# Reading the interface of a minibinder and a lipocalin-like protein

The starting design is a 71-residue minibinder that lays its second helix across the strands and neighboring loops of a lipocalin-like domain-containing protein from the Chryseobacterium group. All complexes here are computed models, and every binding outcome is a prediction drawn from them, not a measurement.

Target sequence: MKFSLLFFFNFLLIFTSCTDPNKDEDLKKRELTLINKEQEFAAKQKDYEELKMMRDSLQSLSDTTLVAKVPEKILGRWNGKMICTESNCSDYVIGDLRNDIWEFKTDSVKITNKSGGERWYSLQVIGSELRINSDIEPLNNNKTEIILQLPTENSDRMKGNREIVRENCTSKFSVDLEKIKK

Starting binder sequence: SLSSAEMEALIAILQFMVERLKRLKEENAGNPELARMIEMLIRILSQMIHDLGERLFDSQYGARQRRRRRQ

Backbone model:
Amino acid sequence: MKFSLLFFFNFLLIFTSCTDPNKDEDLKKRELTLINKEQEFAAKQKDYEELKMMRDSLQSLSDTTLVAKVPEKILGRWNGKMICTESNCSDYVIGDLRNDIWEFKTDSVKITNKSGGERWYSLQVIGSELRINSDIEPLNNNKTEIILQLPTENSDRMKGNREIVRENCTSKFSVDLEKIKK
Amino acid sequence: SLSSAEMEALIAILQFMVERLKRLKEENAGNPELARMIEMLIRILSQMIHDLGERLFDSQYGARQRRRRRQ
Repeated sequence: MKFSLLFFFNFLLIFTSCTDPNKDEDLKKRELTLINKEQEFAAKQKDYEELKMMRDSLQSLSDTTLVAKVPEKILGRWNGKMICTESNCSDYVIGDLRNDIWEFKTDSVKITNKSGGERWYSLQVIGSELRINSDIEPLNNNKTEIILQLPTENSDRMKGNREIVRENCTSKFSVDLEKIKK
Repeated sequence: SLSSAEMEALIAILQFMVERLKRLKEENAGNPELARMIEMLIRILSQMIHDLGERLFDSQYGARQRRRRRQ
């Protein structure tokens, strides 16, 4: 029985419930409280303006750092080779070679292996590096981190490293991508 | 713990489930909220297929290498 799939469908049914908002009297009381506090803030207006500027600055910084902007030249499909370079996991042997298809999108990358399975990863651009992390959490005890160097101007290749962390072991791979030409 | 044959059978079952969900998504294209939830389920199952495929390859590769190194 695949009960985890049924749990997903049950969660969907719960999510369609609607509830009315709270009574208007609580809203009116909060408005009156704010009006009274305006008179208090007249003596502290300088401090309020400083806090407001700080809040706006932090909010602007948060918005900027959450947007992953992938260079247009890396978008699309790439042939990926991963070779195990270090492992204390019994499932990975140094020299193991994996060939996958990587498809880069604006905020994510999809990796498809030979079994036809797909994994989606979040994608961030930080300096000259692409940082790729697992983005599906509830059923995954493994942590995968991939760090690639952005290609140079006339290169269709990206190189980097992948690290897989399991409960009791860690494996590392070298990663070599070559863009698929159409 | 799972044998290669058991992993292959599980992968095949999951592949069939993904294909049925793709069809269900198409039948419900007019309901965007439901279609998004079906797509999420497809992604989860496709991720399971990916991970099982990686473990199947490791099991077969490791066993083959140990046999070739028998001294």

In the middle of helix 2, binder His50 rests against target Asn113, Gly117, Glu118 and Arg119. To one side, binder Ser46 and Gln47 make backbone hydrogen bonds with target Glu118, and binder Arg43 leans on target Trp120. To the other, binder Asp51 pairs with target Arg119, while binder Glu54, Phe57 and Asp58 gather around target Arg98. From helix 1, Gln15 hydrogen-bonds to the backbone of target Ser115.

Each mutant is made from the working design, meaning the best so far, and compared with it.

## L10K+L45I+I49R

The binder bearing L10K+L45I+I49R is predicted to stick to the target worse than the starting design. Binder Leu10 and Leu45 have no lasting target contacts, whereas Ile49 lies against target Ser115 and Gly117. Arginine may fit poorly there, or the other mutations may disturb the binder's fold, but the mutant has no reliable pose to tell us.

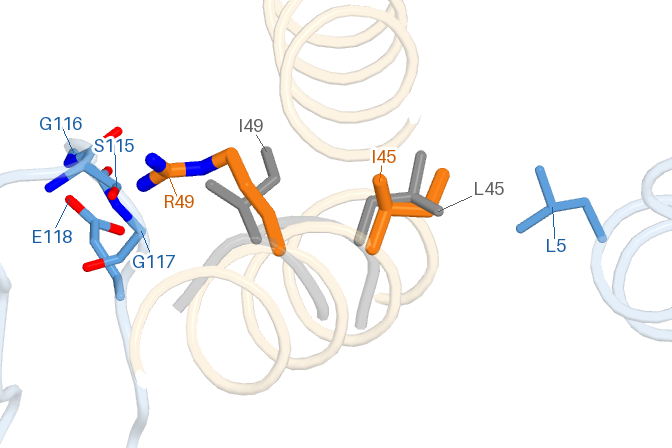
I49R and L45I laid onto the earlier pose near target Ser115 and Gly117, with old side chains gray, new ones orange and target residues blue. These views use one predicted model apiece and draw its polar contacts as dashes; a bond that most other predictions lack is treated as absent in the text.

## H50F

In the models, H50F appears to boost binding. Phenylalanine keeps the histidine's neighbors and its backbone hydrogen bond to target Asn113, and also reaches target Ile111. A nonpolar ring plausibly suits that isoleucine and the flat surface at target Gly117. The pose shifts, and binder Tyr61 gains a hydrogen bond to the backbone of target Gly95. H50F enters the working design.

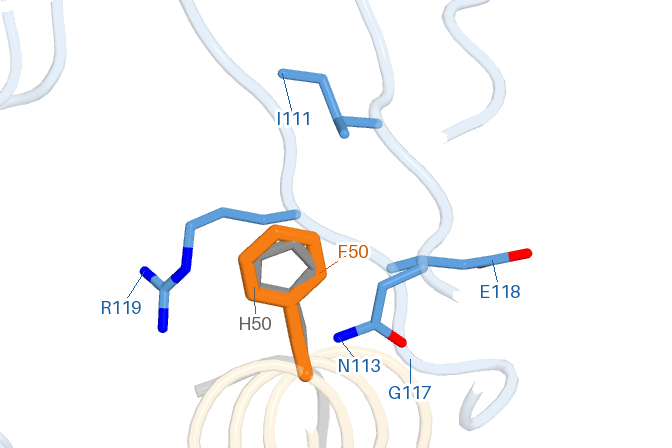
H50F among target Ile111, Asn113, Gly117, Glu118 and Arg119.

## S46H+Q47V+F50W

Introduced into the binder, S46H+Q47V+F50W lowers the predicted affinity. Binder His46 adds a hydrogen bond to the backbone of target Gly116, but Val47 loses the glutamine's hydrogen bonds to target Glu118 and Arg119. Binder Trp50 extends to target Thr112, while both it and Glu54 lose their bonds to target Asn113. The larger ring may displace the helix, though its effect is not isolated.

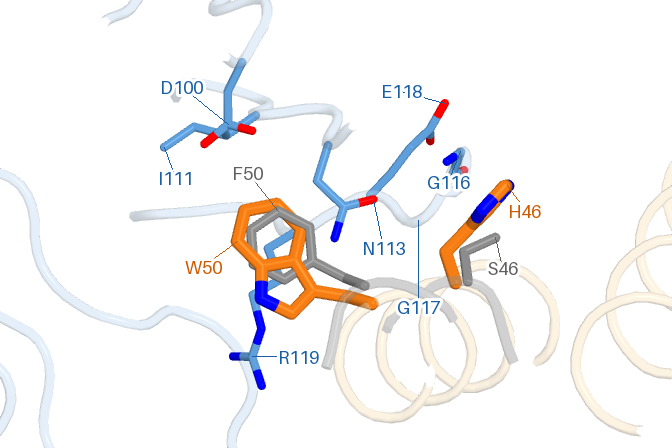
F50W and S46H near target Ile111, Asn113, Gly116 and Glu118.

## R43S+F50V+F57L

With R43S+F50V+F57L, the binder is expected to hold the target less tightly. All three side chains shrink, at positions that otherwise cover target Trp120, the Ile111 patch and Arg98, respectively. Lost packing is a reasonable guess, but the mutant cannot be placed with confidence.

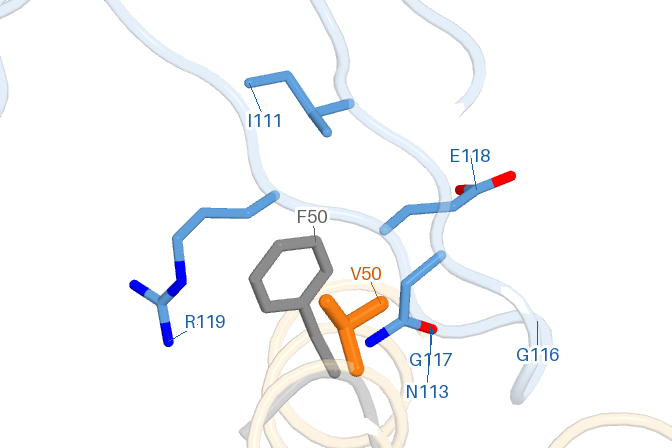
F50V laid onto the earlier pose, beside target Ile111, Asn113 and Gly117.

## S46K+Q47E+D58G

The binder carrying S46K+Q47E+D58G far outperforms the working design in predicted binding. Binder Lys46 keeps the serine's backbone bond to target Glu118 and adds a salt bridge to it. Binder Glu47, like the glutamine, lies against target Arg119, now with a complementary charge.

Binder Gly58 gives up a salt bridge to target Arg98 but removes a negative charge from beside target Asp96. Elsewhere, binder Ile49 gains a backbone hydrogen bond to target Ser115, and binder Phe57 trades target Leu97 for Lys114 and Ser115. Better charge matching is a likely explanation, although this mutant alone cannot divide the credit. All three mutations are carried forward.

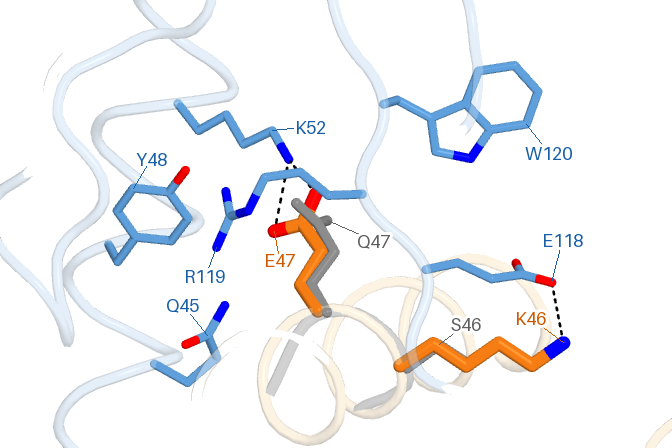
Q47E and S46K near target Glu118, Arg119 and Trp120, with the old binder laid onto the new pose.

## G62K

According to the structural model, G62K increases binding. Glycine only grazes target Val93, whereas lysine lies against it and hydrogen-bonds to the backbone of target Ser90. Its long hydrocarbon stem and polar tip seem well suited to this loop. Binder Ile11 also meets target Ser115, while binder Tyr61 loses its bond to target Gly95. G62K joins the working design.

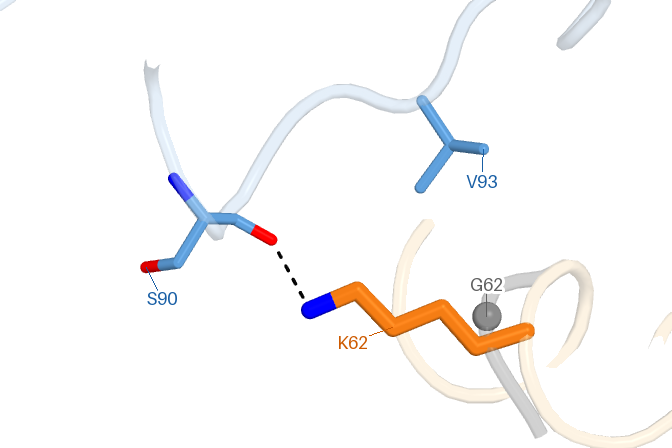
G62K beside target Ser90 and Val93.

## F50M

The binder bearing F50M is predicted to stick far worse than the working design. Methionine touches the same target residues, yet the pose shifts, and hydrogen bonds vanish from binder positions 50 and 54 to target Asn113 and from binder Ile49 to target Ser115. A flexible chain probably seats the helix less well than a rigid ring, so being hydrophobic seems insufficient here.

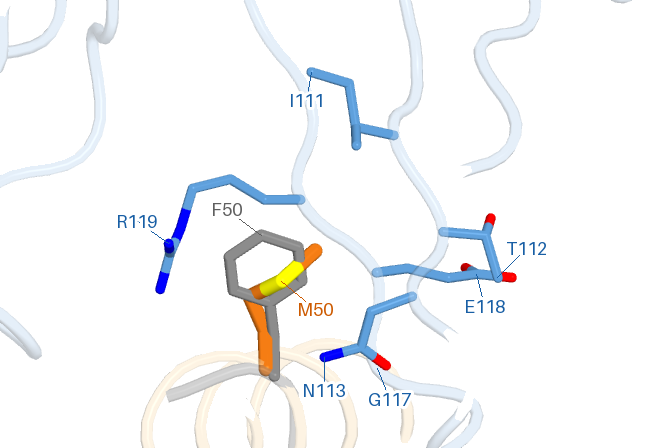
F50M near target Ile111, Thr112 and Asn113, with the old binder laid onto the new pose.

## I49Q

In the prediction, I49Q appears to be neutral. Glutamine replaces the isoleucine's packing against target Ser115 with a hydrogen bond to its backbone. Binder Gln15 loses its own bond there, and binder Lys46 exchanges its salt bridge to target Glu118 for a bond to the backbone of target Gly116. Gains and losses may cancel, and Ile49 stays.

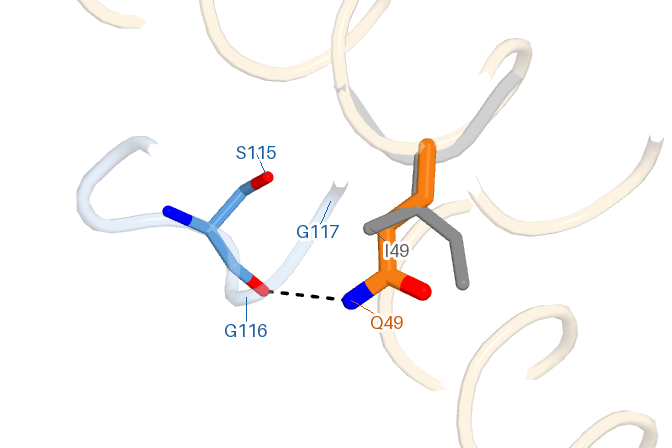
I49Q beside target Ser115, Gly116 and Gly117, with the old binder laid onto the new pose.

## I44M+F57H+K62H

Introducing I44M+F57H+K62H compromises the computed affinity. Binder His57 finds hydrogen bonds to target Asp96 and the Leu97 backbone, but abandons target Asn113, Lys114 and Ser115. Binder His62 loses the bond to target Ser90 and hardly reaches Val93. Binder position 44 has little contact either way, so the losses at 57 and 62 are the likelier causes.

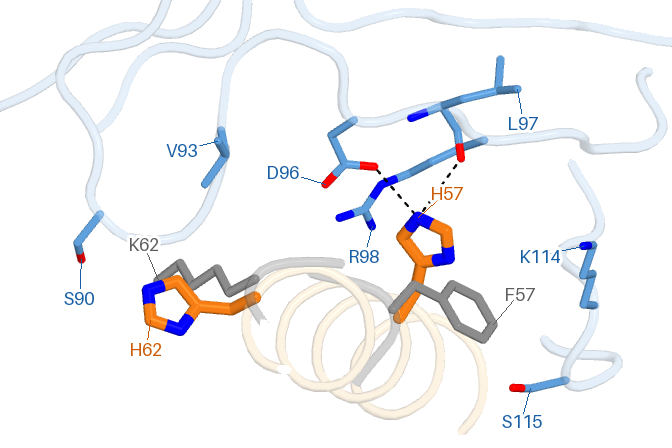
F57H and K62H with target Ser90, Val93, Asp96, Leu97 and Arg98.

## F50H+R55E+F57M

With F50H+R55E+F57M, the modelled binder appears to bind less tightly. Binder His50 no longer reaches target Ile111, and binder Met57 keeps target Arg98 and Asn113 but releases Lys114 and Ser115. Binder position 55 is scarcely engaged before or after, which points toward the loss of the phenyl rings.

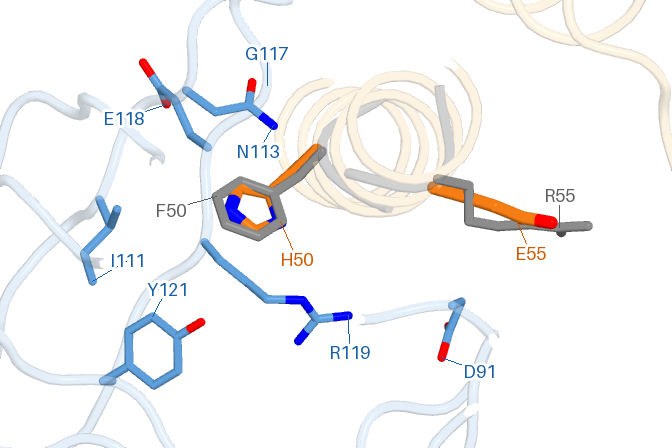
F50H and R55E with target Asp91, Ile111, Asn113 and Arg119.

## R43L+R55H+F57L

The binder carrying R43L+R55H+F57L underperforms the working design in predicted binding. Binder Leu43 only brushes target Trp120, and binder His55 remains peripheral. Binder Leu57 retains just target Arg98, and binder Ile11 and Ile49 lose interactions with target Ser115. Since binder Phe50 is intact, packing away from the center evidently matters too.

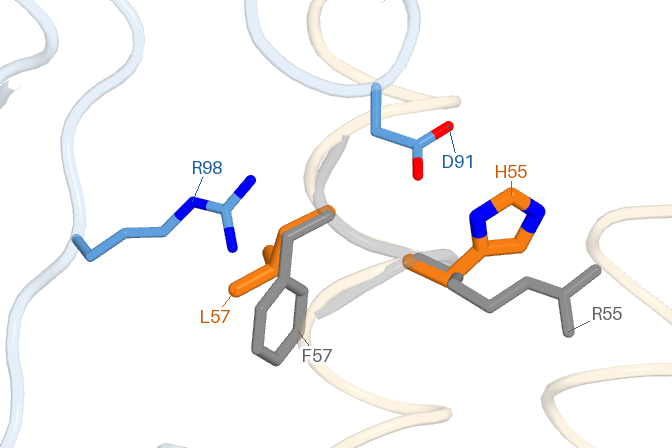
F57L and R55H near target Asp91 and Arg98, with the old binder laid onto the new pose.

## F50L+D51Y+R55H

According to the modelling, F50L+D51Y+R55H greatly decreases binding. It removes both the central ring and binder Asp51, which forms a salt bridge with target Arg119 and a hydrogen bond with target Asn140. Losing adjacent anchors could be costly, but no trustworthy pose shows what the replacements do.

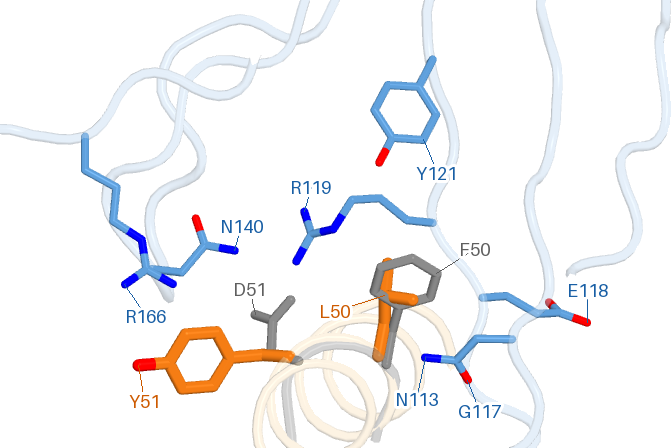
F50L and D51Y laid onto the earlier pose, near target Asn113, Arg119 and Asn140.

## E47R+G53E+Y61R

The binder bearing E47R+G53E+Y61R is predicted to stick far worse than the working design. Some new contacts look attractive: binder Glu53 hydrogen-bonds to target Asn113 and Ser115, which glycine only skims, and binder Arg61 turns the tyrosine's contact with target Asp96 into a salt bridge.

However, binder Arg47 puts positive charge beside target Arg119, contact from binder position 61 to target Val93 disappears, and binder Ile49 and Phe50 lose their backbone hydrogen bonds. Repulsion and added bulk may push the helix out of position.

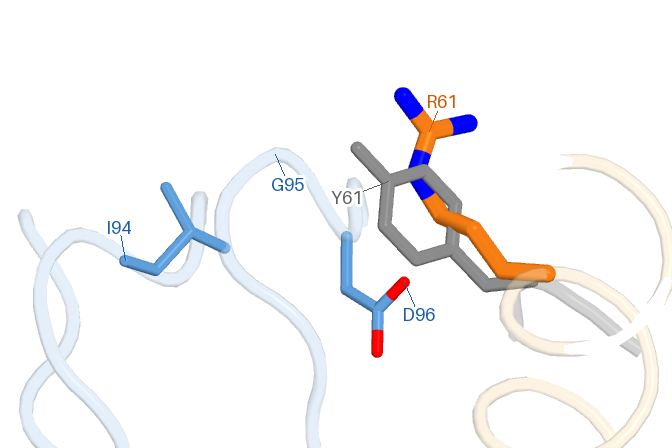
Y61R beside target Ile94, Gly95 and Asp96, with the old binder laid onto the new pose.

## G58D

In the models, G58D appears to compromise binding. Restoring aspartate recovers the salt bridge to target Arg98, but crowds an acid against target Asp91 and Asp96, and binder Glu54 loses its backbone bond to target Arg98. This reversal isolates position 58 and suggests that glycine contributes to the earlier gain, probably by relieving repulsion.

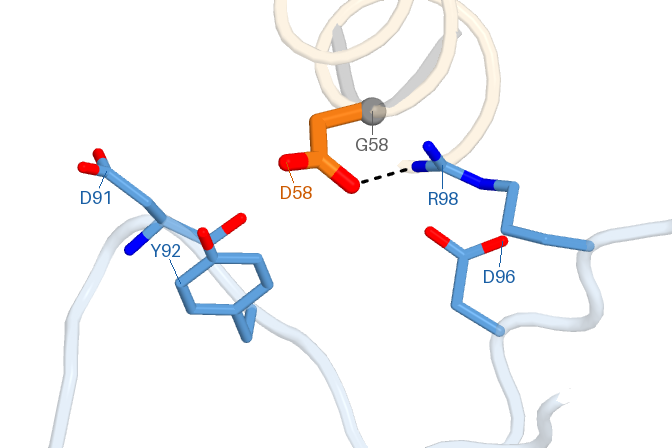
G58D among target Asp91, Asp96 and Arg98, with the old binder laid onto the new pose.

## M17E

Introduced into the binder, M17E leaves the predicted affinity about the same. Neither side chain at this helix 1 position makes a persistent target contact, which fits the result even though the pose shifts. Met17 stays.

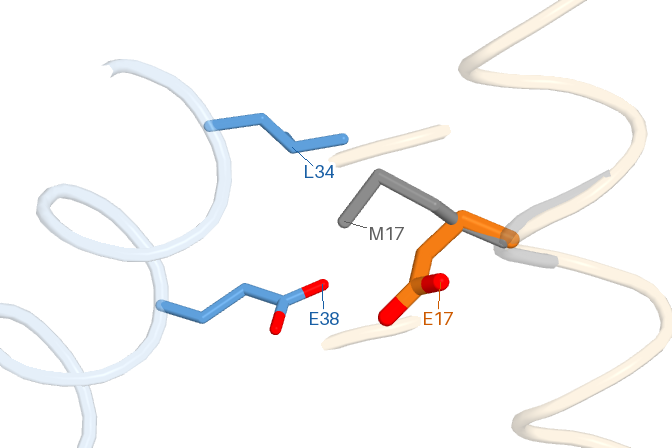
M17E with target Leu34 and Glu38, with the old binder laid onto the new pose.

## I11N+F50H+F57Y

With I11N+F50H+F57Y, the binder is expected to bind far less tightly. Binder Asn11 nearly lets go of target Ser115, and binder His50 loses target Ile111. Binder Tyr57 gains hydrogen bonds to the backbones of target Lys114 and Ser115, but binder Asp51 and Glu54 lose theirs to target Asn140 and Asn113. Making these packing positions more polar together seems a poor trade.

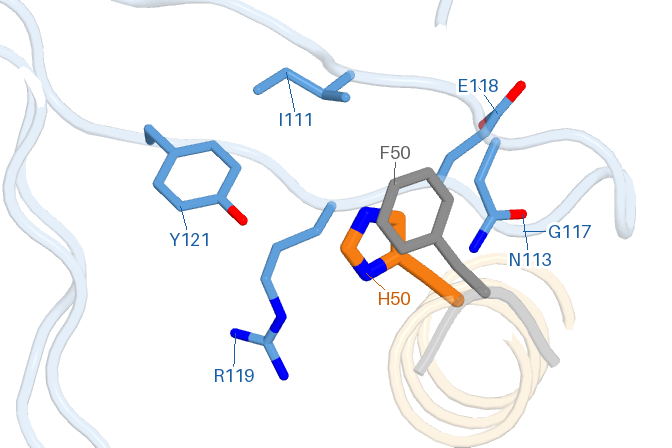
F50H near target Ile111, Asn113 and Arg119, with the old binder laid onto the new pose.

## R43K

The binder carrying R43K roughly matches the working design in predicted binding. Lysine keeps the charge but makes only glancing contact with target Trp120, suggesting that the arginine's packing there is dispensable. Arg43 stays.

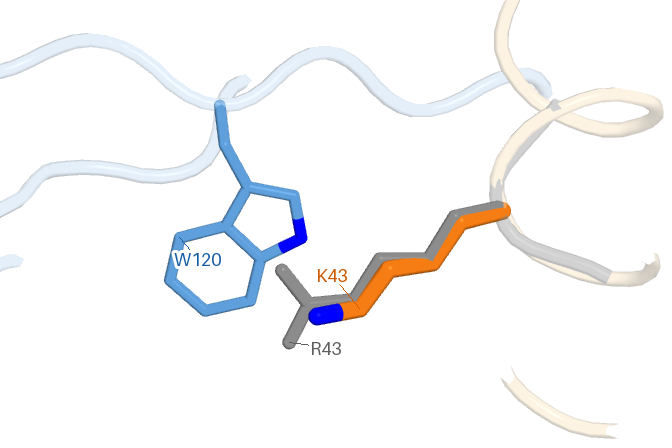
R43K beside target Trp120.

## F50H

According to the structural model, F50H decreases binding. Histidine preserves the backbone bond to target Asn113 but loses target Ile111, and binder Ile11 slips off target Ser115. This single reversal supports the preference for a nonpolar ring, and Phe50 stays.

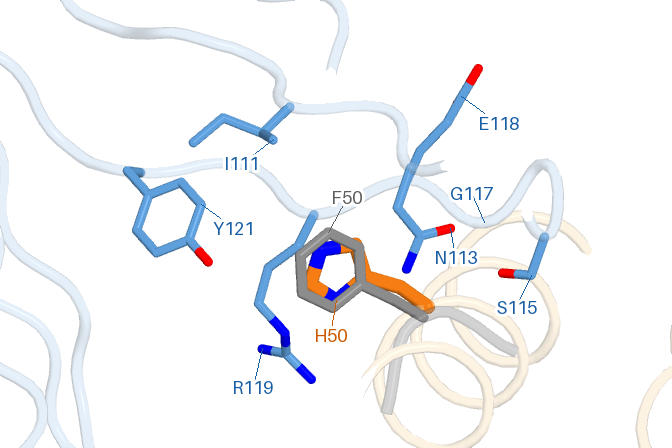
F50H among target Ile111, Asn113, Ser115 and Arg119.

## The final design

The best design overall carries S46K+Q47E+H50F+D58G+G62K. It is predicted to bind far better than the start, and its interface is modelled with confidence.

Final binder sequence: SLSSAEMEALIAILQFMVERLKRLKEENAGNPELARMIEMLIRILKEMIFDLGERLFGSQYKARQRRRRRQ

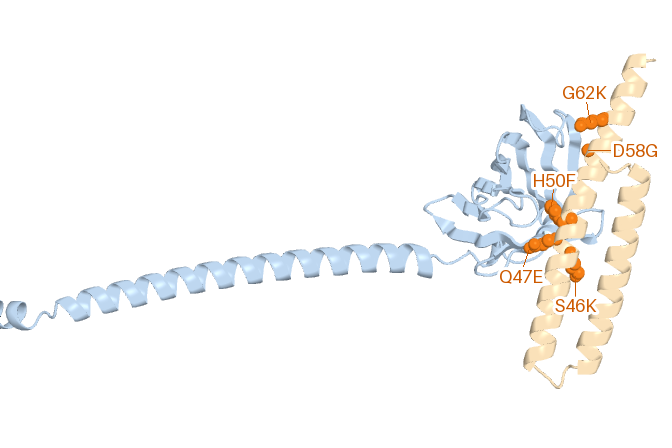
The final complex, with the target pale blue, the binder pale orange and side chains that differ from the start as orange spheres.

## What this target wants from a binder

The predictions favor a helix anchored by phenylalanine at binder position 50, covering target Ile111, Asn113 and Gly117 through Arg119. Histidine there is worse and methionine far worse. They also favor Phe57 on the binder, although its replacements all come with other mutations.

Around these rings, the favored binder matches local charge, with Lys46 at target Glu118, Glu47 and Asp51 at target Arg119, and Glu54 at target Arg98, though none is tested alone. Single mutations support binder Gly58 beside target Asp91 and Asp96, and binder Lys62 reaching target Ser90 and Val93. Binder positions 17, 43 and 49 tolerate glutamate, lysine and glutamine, respectively.

The predictions argue against giving up the ring at binder position 50 or putting aspartate at 58, and more tentatively against positive charge at 47 combined with bulk at 53. They also caution against adding hydrogen bonds or salt bridges at the expense of the helix's fit against target Asn113 and Ser115.